# Sequence changes in a minibinder designed against a phage gp6-like head-tail connector protein

The target is a phage gp6-like head-tail connector protein.

Target sequence: MWYPAKVTTAATAEPVTLDDVKRRLRVDFADEDVDIELMIASARDHAEKYCNVLFAEQTVELKCDCWGDLARLPVAPVSSVTSIAYVDTDGATQTLAADAYEQRLEGLEPAIVLAYGKQWPAIRSGSRITVTAVAGYEEAPPAVKHALLLFIADAYGTRENSKVDDWTALDALLCNFRRG

Starting binder sequence: SEEREEIRRILKLIDEAIEPLQAAHYYLYKLARKTGSKEIERAYRAVNRMAQAAIRIYERIEKLLQ

A model of the two together, with the target as the first chain:
């Protein structure tokens, strides 16, 4: 099984920028920049949880219990697997040779499979395998960016009326970007 | 190249078509929930199908740049 992912190098950009949002809202003052940035982060976080997808590129450490778990990585998309570490039966940390495995990273179902003619090494009972990867869209799909902008503009227009944000309408736009 | 720039112009046109379809879907969805209208529900489902088809075409054409 997979443990919660650990971000080791945080994303440097949101899928939509403050300027993109301010242009959509026709806001040319800075007084609400902090509030708008919070709306962007909240919408991105919701979209990521709803889709089970990362919309910003970052480096992650992923820990699992056994070699069989590598058949389906817990994050998507994945642009590269940097390394795979394990603890051998003597208790020493080892790095799996890159020629021992193949990366199947297309789409939203990233996998690591054993290379032809290779064998998974033995691991210490109760230890964890550590996968280091670059995950998340380098550029969010345009339709996702549009969905976030629509939601933020709608939420901005209604925020002073104490109305509840309509997350389900955002979900309806994102439905086909979900990782199954 | 001239071909790659033409592909980018086509992608921009498709993207510009996707945005209003998503906006229509978003607001029709909210209206259907508010009114309970089956006609409006049928409309947002149809608009969503149009948006998804355009998104799939966008993605196929975008791969020509890779």
């Amino acid at each position: 099984m997979w443990y919660p992912a650990k971000v080791t190098t945080a994303a440097t950009a949101e899928p939509v920028t403050l300027d993109d949002v301010k242009r959509r809202l026709r806001v040319d003052f800075a007084d609400e920049d902090v509030d708008i940035e919070l709306m962007i982060a909240s919408a991105r976080d919701h979209a990521e949880k709803y889709c089970n997808v990362l919309f910003a590129e970052q480096t992650v450490e992923l820990k699992c219990d056994c070699w069989g778990d590598l058949a389906r990585l817990p994050v998507a998309p994945v642009s590269s697997v940097t390394s795979i570490a394990y603890v051998d039966t003597d208790g020493a940390t080892q790095t799996l040779a890159a020629d021992a495995y193949e990366q199947r990273l297309e789409g939203l179902e990233p996998a690591i499979v054993l290379a032809y003619g290779k064998q998974w090494p033995a691991i210490r009972s109760g230890s964890r395998i550590t996968v280091t990867a670059v995950a998340g869209y380098e550029e969010a799909p345009p339709a996702v960016k549009h969905a976030l902008l629509l939601f933020i503009a709608d939420a901005y227009g209604t925020r002073e009326n104490s109305k509840v944000d309509d997350w389900t309408a955002l979900d309806a736009l994102l439905c086909n970007f979900r990782r199954g | 190249s001239e071909e790659r720039e033409e592909i980018r112009r086509i992608l921009k046109l498709i993207d510009e078509a996707i945005e209003p379809l998503q906006a229509a879907h978003y607001y029709l969805y909210k209206l259907a929930r508010k009114t309970g209208s089956k006609e409006i529900e049928r409309a947002y489902r149809a608009v969503n199908r149009m948006a998804q088809a355009a998104i799939r075409i966008y993605e196929r054409i975008e791969k020509l740049l890779q």

All structures and mutational effects described here are inferred from computational predictions, not measured.

## 1. E19Y/Y58Q

In the starting binder, Glu19 on helix 1 forms a salt bridge with target Arg24 and rests against His146, while Tyr58 on helix 2 contacts target Pro142. The E19Y/Y58Q variant shows essentially unchanged predicted binding. Tyr19 hydrogen-bonds to target Arg24 and lies against His146 and Leu150, but Gln58 hardly reaches Pro142. Gains and losses may cancel, and the starting sequence remains the working design.

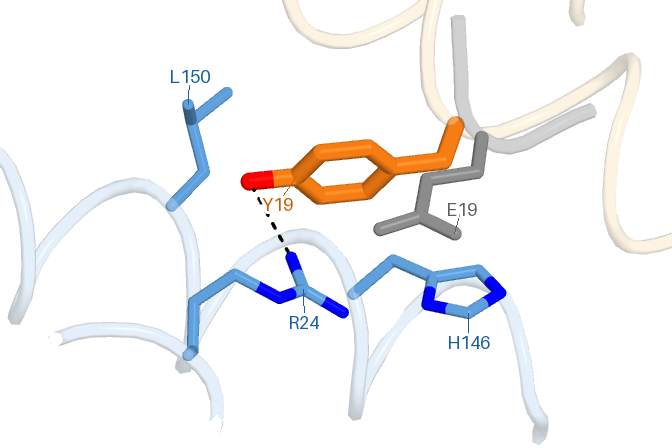
E19Y is shown with the old side chain in gray, the new one in orange, and target Arg24, His146 and Leu150 in blue. In every panel, a dashed line is a polar contact in that particular model; the text goes by what most predictions agree on, which may be fewer bonds.

## 2. E19Q/A23E

This design neutralizes binder Glu19, the partner of target Arg24, and places an acid one turn along, where Ala23 touches target Leu150. Following E19Q/A23E, predicted binding is enhanced. Gln19 stays against target His146, while Glu23 takes over the Arg24 salt bridge and keeps the Leu150 contact. Position 23 may be a good place for the charge because one side chain can serve both neighbors, although neither mutation is tested alone. Both are carried forward.

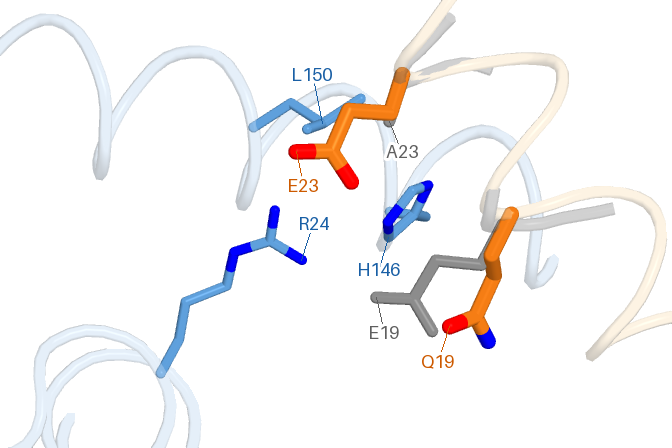
E19Q and A23E are shown with target Arg24, His146 and Leu150.

## 3. E23I/Y26V/K30V

Binder Glu23 pairs with target Arg24. Tyr26 lies among target Phe151, Ala169 and Leu173 and hydrogen-bonds to Asp154, which also pairs with binder Lys30. The E23I/Y26V/K30V variant's modelled grip is far looser than before, and it is discarded. No reliable pose emerges. The short, branched replacements can supply neither these polar bonds nor the reach of the aromatic ring, which probably contributes.

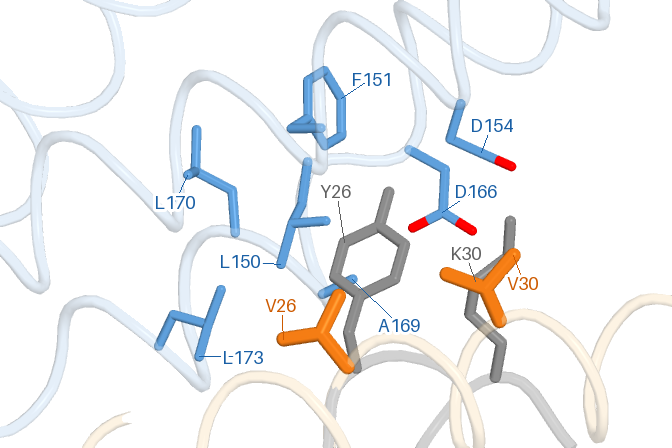
Y26V and K30V are shown with target residues including Phe151, Asp154, Ala169 and Leu173.

## 4. A17V/Q19E/R33Q

Binder Ala17 has no steady contact, Gln19 touches target His146, and Arg33 bonds with target Asp166 and Thr168. With A17V/Q19E/R33Q, the binder is expected to bind about as before. Val17 and Gln33 make no lasting contact. Glu19 gains the salt bridge to target Arg24 as Glu23 loses it, suggesting that the acids compete. A new contact between binder Asp15 and target His146 may help offset the loss of Arg33. The working design is unchanged.

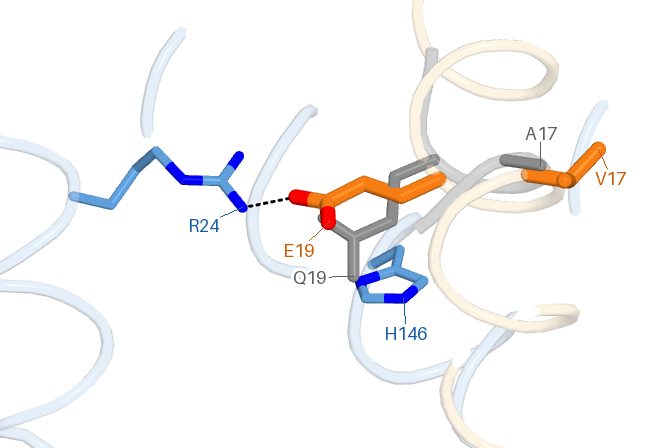
Q19E and A17V are shown with target Arg24 and His146.

## 5. K30E/I55V/E59K

Binder Lys30 pairs with target Asp154. On helix 2, Ile55 sits against target Ala143 and Phe177, and Glu59 grazes Phe177. The K30E/I55V/E59K variant shows much poorer predicted binding and is not kept. Its placement is uncertain, but an acid at position 30 would plausibly repel target Asp154 and Asp166, and valine offers less nonpolar surface than isoleucine.

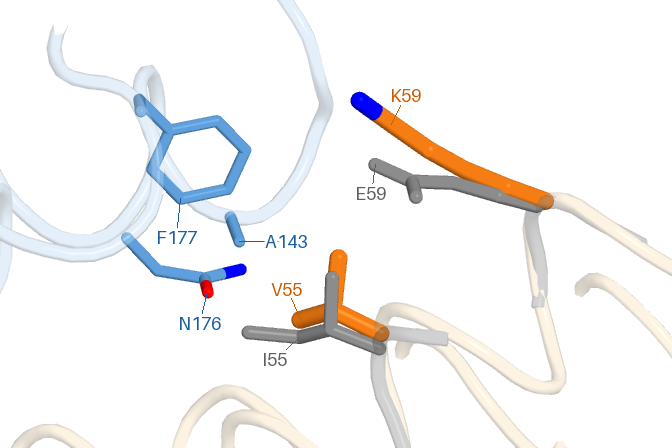
I55V and E59K are laid onto the earlier design's pose beside target Ala143, Asn176 and Phe177.

## 6. D15N/E23R/E59Q

Binder Asp15 and Glu59 only brush target Pro142 and Phe177, respectively, whereas Glu23 engages target Arg24 and Leu150. Following D15N/E23R/E59Q, computed binding is reduced. The binder adopts a different pose, with Arg23 pairing with target Asp28 and leaning on target Phe29. Reversing the charge opposite Arg24 may disfavor the original arrangement. The mutations are dropped.

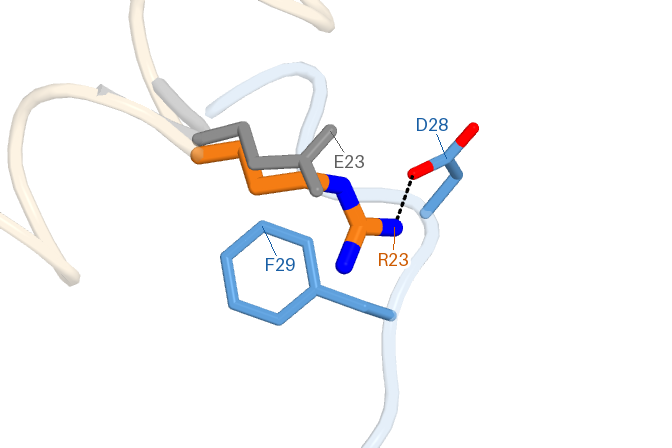
E23R is shown with target Asp28 and Phe29, with the old binder laid onto the new pose.

## 7. H25T/R33K/Q52N

Binder His25 lies against target Ala172 and Leu173, Arg33 bonds with target Asp166 and Thr168, and Gln52 contacts target Asn176. The H25T/R33K/Q52N variant's predicted grip is tighter than before, and it becomes the working design.

Thr25 keeps the Leu173 contact, while Lys33 only skims the former partners of arginine. On helix 2, Asn52 makes a backbone hydrogen bond with target Asn176, and the unmutated Asn48 gains a hydrogen bond to the backbone of target Ala172. Smaller side chains at 25 and 52 may let this helix settle closer, but the individual contributions are unresolved.

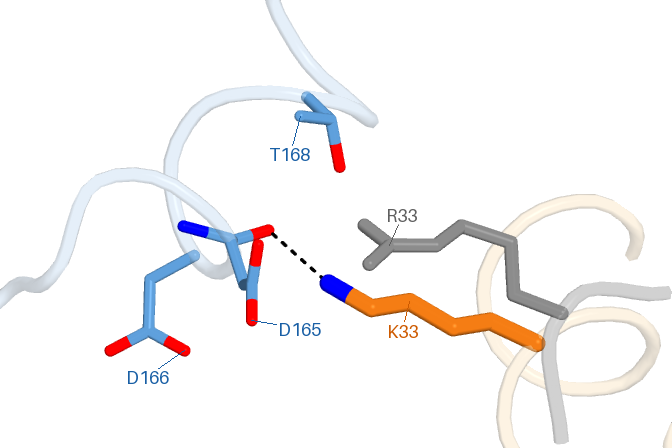
R33K is shown with target Asp165, Asp166 and Thr168.

## 8. Q19Y/K33H/E59M

Binder Gln19 rests on target His146, while Lys33 lightly touches target Asp166 and Thr168, and Glu59 grazes target Phe177. With Q19Y/K33H/E59M, the binder is predicted to bind less readily, and the mutations are set aside. Tyr19 adds hydrogen bonds with target His146 and the Pro142 backbone, His33 has no steady partner, and Met59 remains peripheral. Losing the positive charge near Asp166 may matter, but the contacts do not clearly explain the decline.

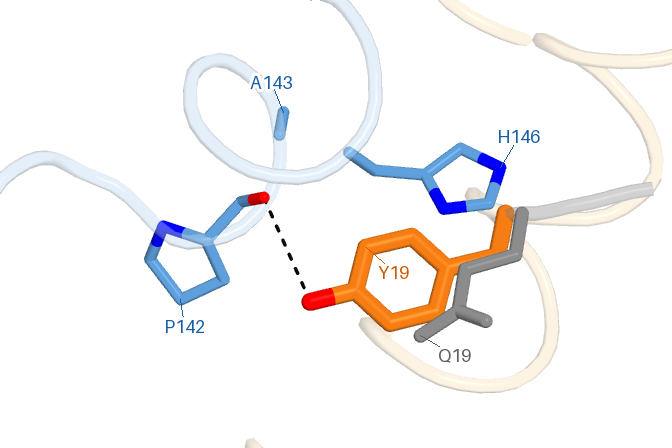
Q19Y is shown with target Pro142, Ala143 and His146.

## 9. D15E/Y29H/M50K

Binder Asp15 scarcely reaches target Pro142, and Met50 has no steady contact. Tyr29 hydrogen-bonds to target Thr168 and covers Ala169 and Ala172. The D15E/Y29H/M50K variant shows better predicted binding and becomes the working design.

The longer Glu15 now rests against Pro142. His29 keeps contact with Thr168 and Ala169 without the hydrogen bond, and Lys50 stays out of the interface. In this design, binder Lys33 also forms a salt bridge with target Asp166. A better fit at both ends of the helix 1 contact surface could account for the gain, though no single mutation can be credited.

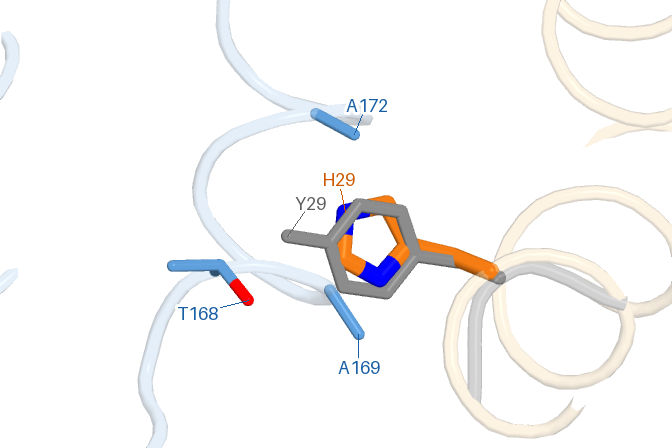
Y29H is shown with target Thr168, Ala169 and Ala172.

## 10. N48M/E59I

Both mutations lie on binder helix 2, where Asn48 hydrogen-bonds to the backbone of target Ala172 and Glu59 skims target Phe177. Following N48M/E59I, predicted binding is sharply reduced, and neither is kept. The complex cannot be modelled with confidence. Methionine lacks the amide that donates the hydrogen bond, a plausible cause, although Ile59 may also contribute.

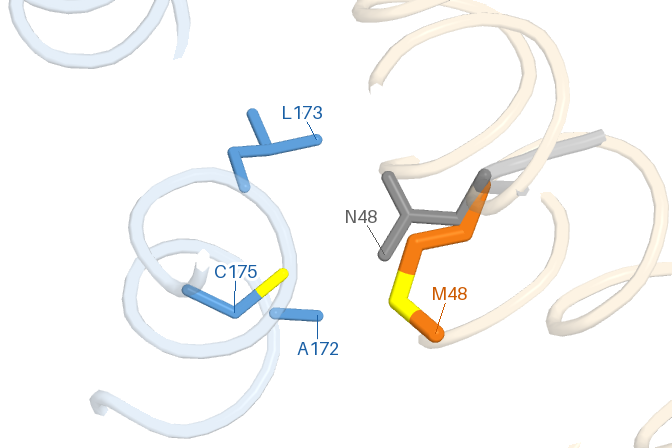
N48M is laid onto the earlier design's pose beside target Ala172, Leu173 and Cys175.

## 11. Q22D/Y26N

Binder Gln22 hydrogen-bonds to target His146 and the Ala143 backbone. Tyr26 bonds to target Asp154 and nestles among Leu150, Phe151, Ala169 and Leu173. The Q22D/Y26N variant's computed grip is far looser than before, so the working design stands. No dependable pose is found. Both replacements are short and polar, and probably leave the nonpolar center of the site uncovered while falling short of the original hydrogen-bond partners.

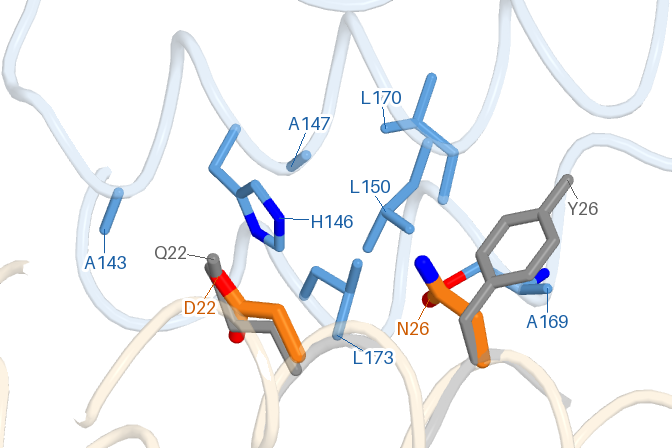
Y26N and Q22D are laid onto the earlier design's pose beside target residues including Ala143, His146, Leu150 and Leu173.

## 12. L13R/Q19E/H29L

Binder Leu13 has no steady contact, Gln19 touches target His146, and His29 lies on target Thr168 and Ala169. With L13R/Q19E/H29L, the binder is expected to bind less readily, and the variant is not retained. The mutated positions keep much the same contacts, but the pose shifts. Binder Glu23 loses its salt bridge to target Arg24, and Lys30 and Lys33 lose packing against target Asp154 and Asp166. A second acid at 19 may again disturb Glu23, although this carries no net cost in design 4.

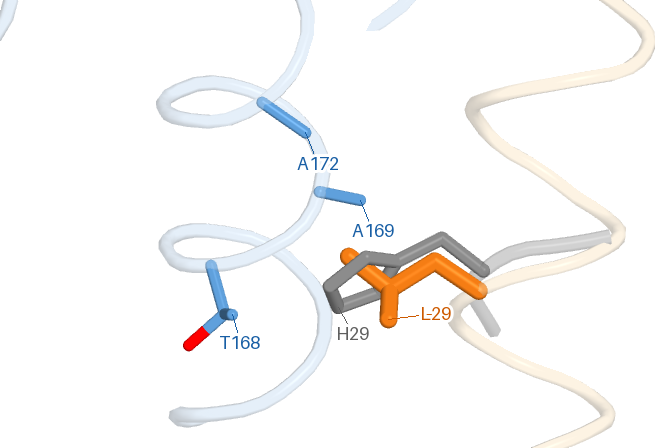
H29L is shown with target Thr168, Ala169 and Ala172.

## 13. Q22R/Y26L/Y27H

Binder Gln22 and Tyr26 both contact target Leu173 and make hydrogen bonds on either side of it, while Tyr27 only brushes target Asp154. The Q22R/Y26L/Y27H variant shows much poorer predicted binding and is discarded. Without a trustworthy pose, the cause can only be inferred: arginine may be too long for the space by target Ala143 and His146, and leucine, though hydrophobic, cannot hydrogen-bond to Asp154.

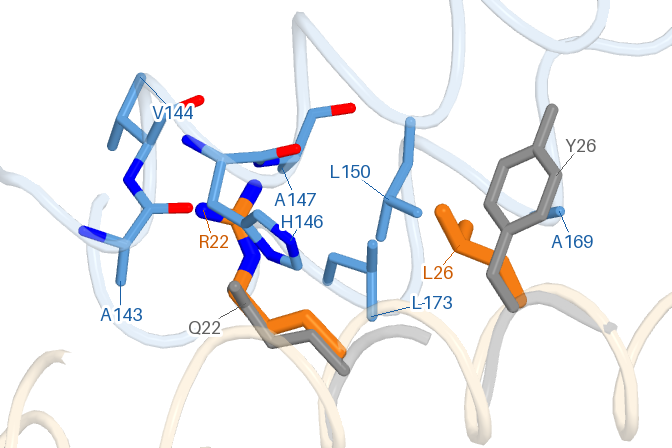
Q22R and Y26L are laid onto the earlier design's pose beside target residues including Ala143, His146, Leu150 and Leu173.

## 14. E23Q/K30R/E59L

Binder Glu23 and Lys30 form salt bridges with target Arg24 and Asp154, respectively, and Glu59 lies at the edge of target Phe177. Following E23Q/K30R/E59L, modelled binding is greatly reduced, and the working design is retained. The binder has no well-defined placement. Gln23 removes the charge that complements Arg24, a likely cost, but the bulkier head of Arg30 or the nonpolar Leu59 could also be responsible.

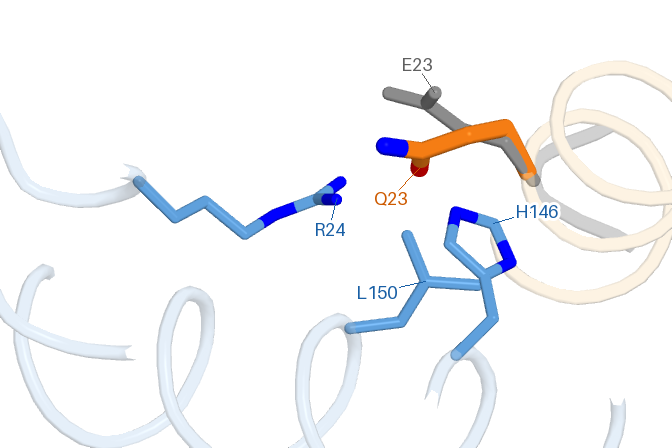
E23Q is laid onto the earlier design's pose beside target Arg24, His146 and Leu150.

## 15. E15S/H29F

Binder Glu15 leans on target Pro142, and His29 on target Thr168 and Ala169. The E15S/H29F variant's predicted grip is far looser than before, and both mutations are dropped. Ser15 hardly reaches Pro142. Phe29 adds contact with target Ala172, yet binder Lys33 loses its salt bridge to target Asp166 and Lys30 its packing against target Asp154. The pair may unsettle both ends of the contact surface, outweighing the added nonpolar contact.

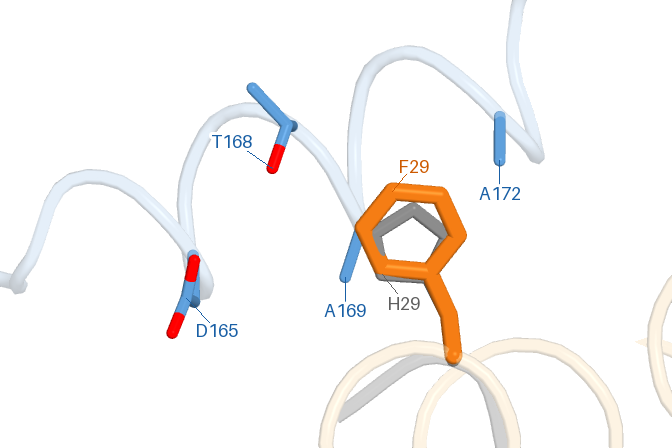
H29F is shown with target Asp165, Thr168, Ala169 and Ala172.

## 16. E15A/I18V/N52V

Binder Glu15 contacts target Pro142, Ile18 grazes target Ala143, and Asn52 lies against target Asn176 with a backbone hydrogen bond. With E15A/I18V/N52V, the binder is predicted to bind far less readily, and the variant is set aside. It moves to another surface, with Ala15 on target Tyr3, Val52 on target Lys49 and Tyr50, and Val18 without a steady partner. Weaker support at Pro142 and Asn176 may make the original site less favorable.

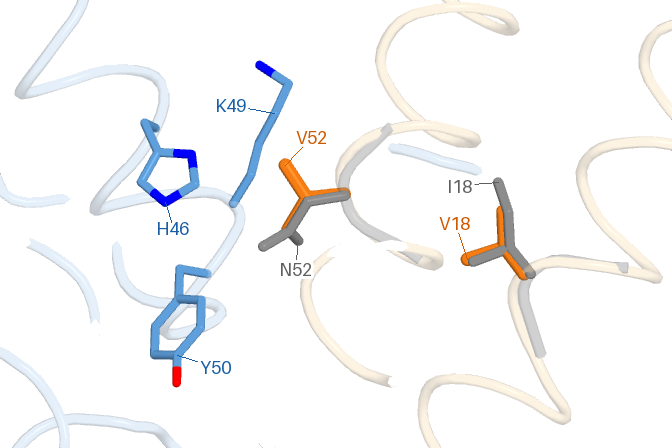
N52V and I18V are shown with target His46, Lys49 and Tyr50, with the old binder laid onto the new pose.

## 17. Q22Y/H29Q/R56T

Binder Gln22 bonds with target Ala143 and His146, His29 contacts target Thr168 and Ala169, and Arg56 just reaches target Asn176. The Q22Y/H29Q/R56T variant shows much poorer computed binding and is not adopted. No reliable pose is available to explain this, but a tyrosine ring at 22 may crowd the site and fail to reproduce the amide's hydrogen bonds.

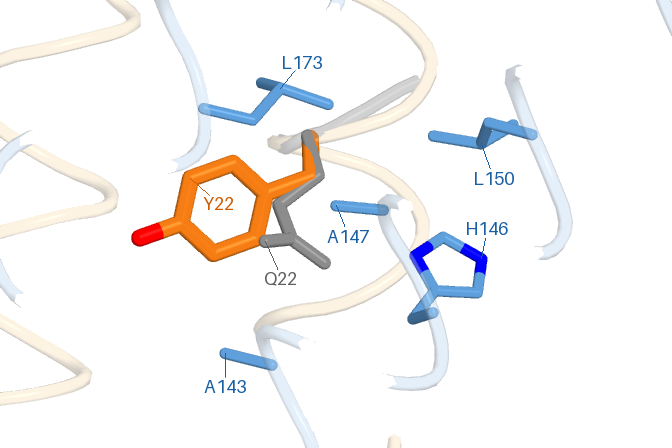
Q22Y is laid onto the earlier design's pose beside target Ala143, His146, Ala147, Leu150 and Leu173.

## Overall design and target preferences

Design 9 is the best overall, carrying D15E/E19Q/A23E/H25T/Y29H/R33K/M50K/Q52N. Its predicted binding is far better than that of the starting binder, and its interface is modelled with confidence.

Final binder sequence: SEEREEIRRILKLIEEAIQPLQEATYYLHKLAKKTGSKEIERAYRAVNRKANAAIRIYERIEKLLQ

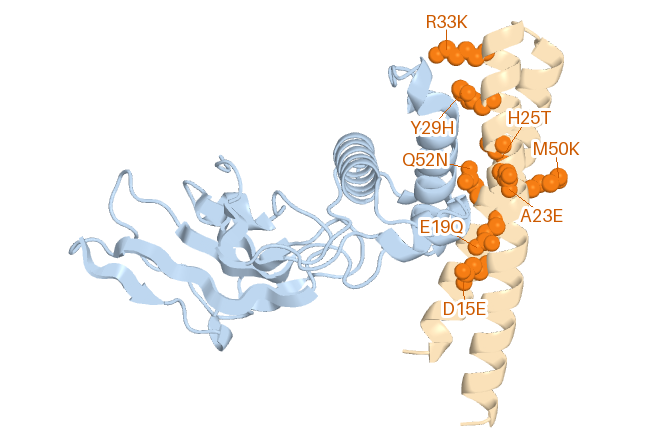
The final complex is shown with the target in pale blue, the binder in pale orange, and side chains that differ from the start as orange spheres.

Because every design combines mutations, preferences at single positions are inferences. At the center, the predictions favor binder Gln22 and Tyr26, which cover the nonpolar surface around target Leu173 while hydrogen-bonding to Ala143, His146 and Asp154. Around them, they favor complementary charges: binder Glu23 opposite target Arg24, Lys30 opposite Asp154, and Lys33 opposite Asp166. A neutral Gln19, a Glu15 long enough to reach target Pro142, a small Thr25 and a polar His29 ring complete the helix 1 surface.

On helix 2, the predictions favor short amides at 48 and 52, next to target Ala172 and Asn176. Binder Ile55 supplies nonpolar contact with target Ala143 and Phe177, and Tyr58 with target Pro142.

The predictions disfavor designs that replace Gln22 or Tyr26, remove or reverse the charge at 23, or exchange Lys30. They also disfavor designs with hydrophobic replacements at 29, 48 or 52, suggesting that extra nonpolar surface is no substitute for well-placed polar groups on this target.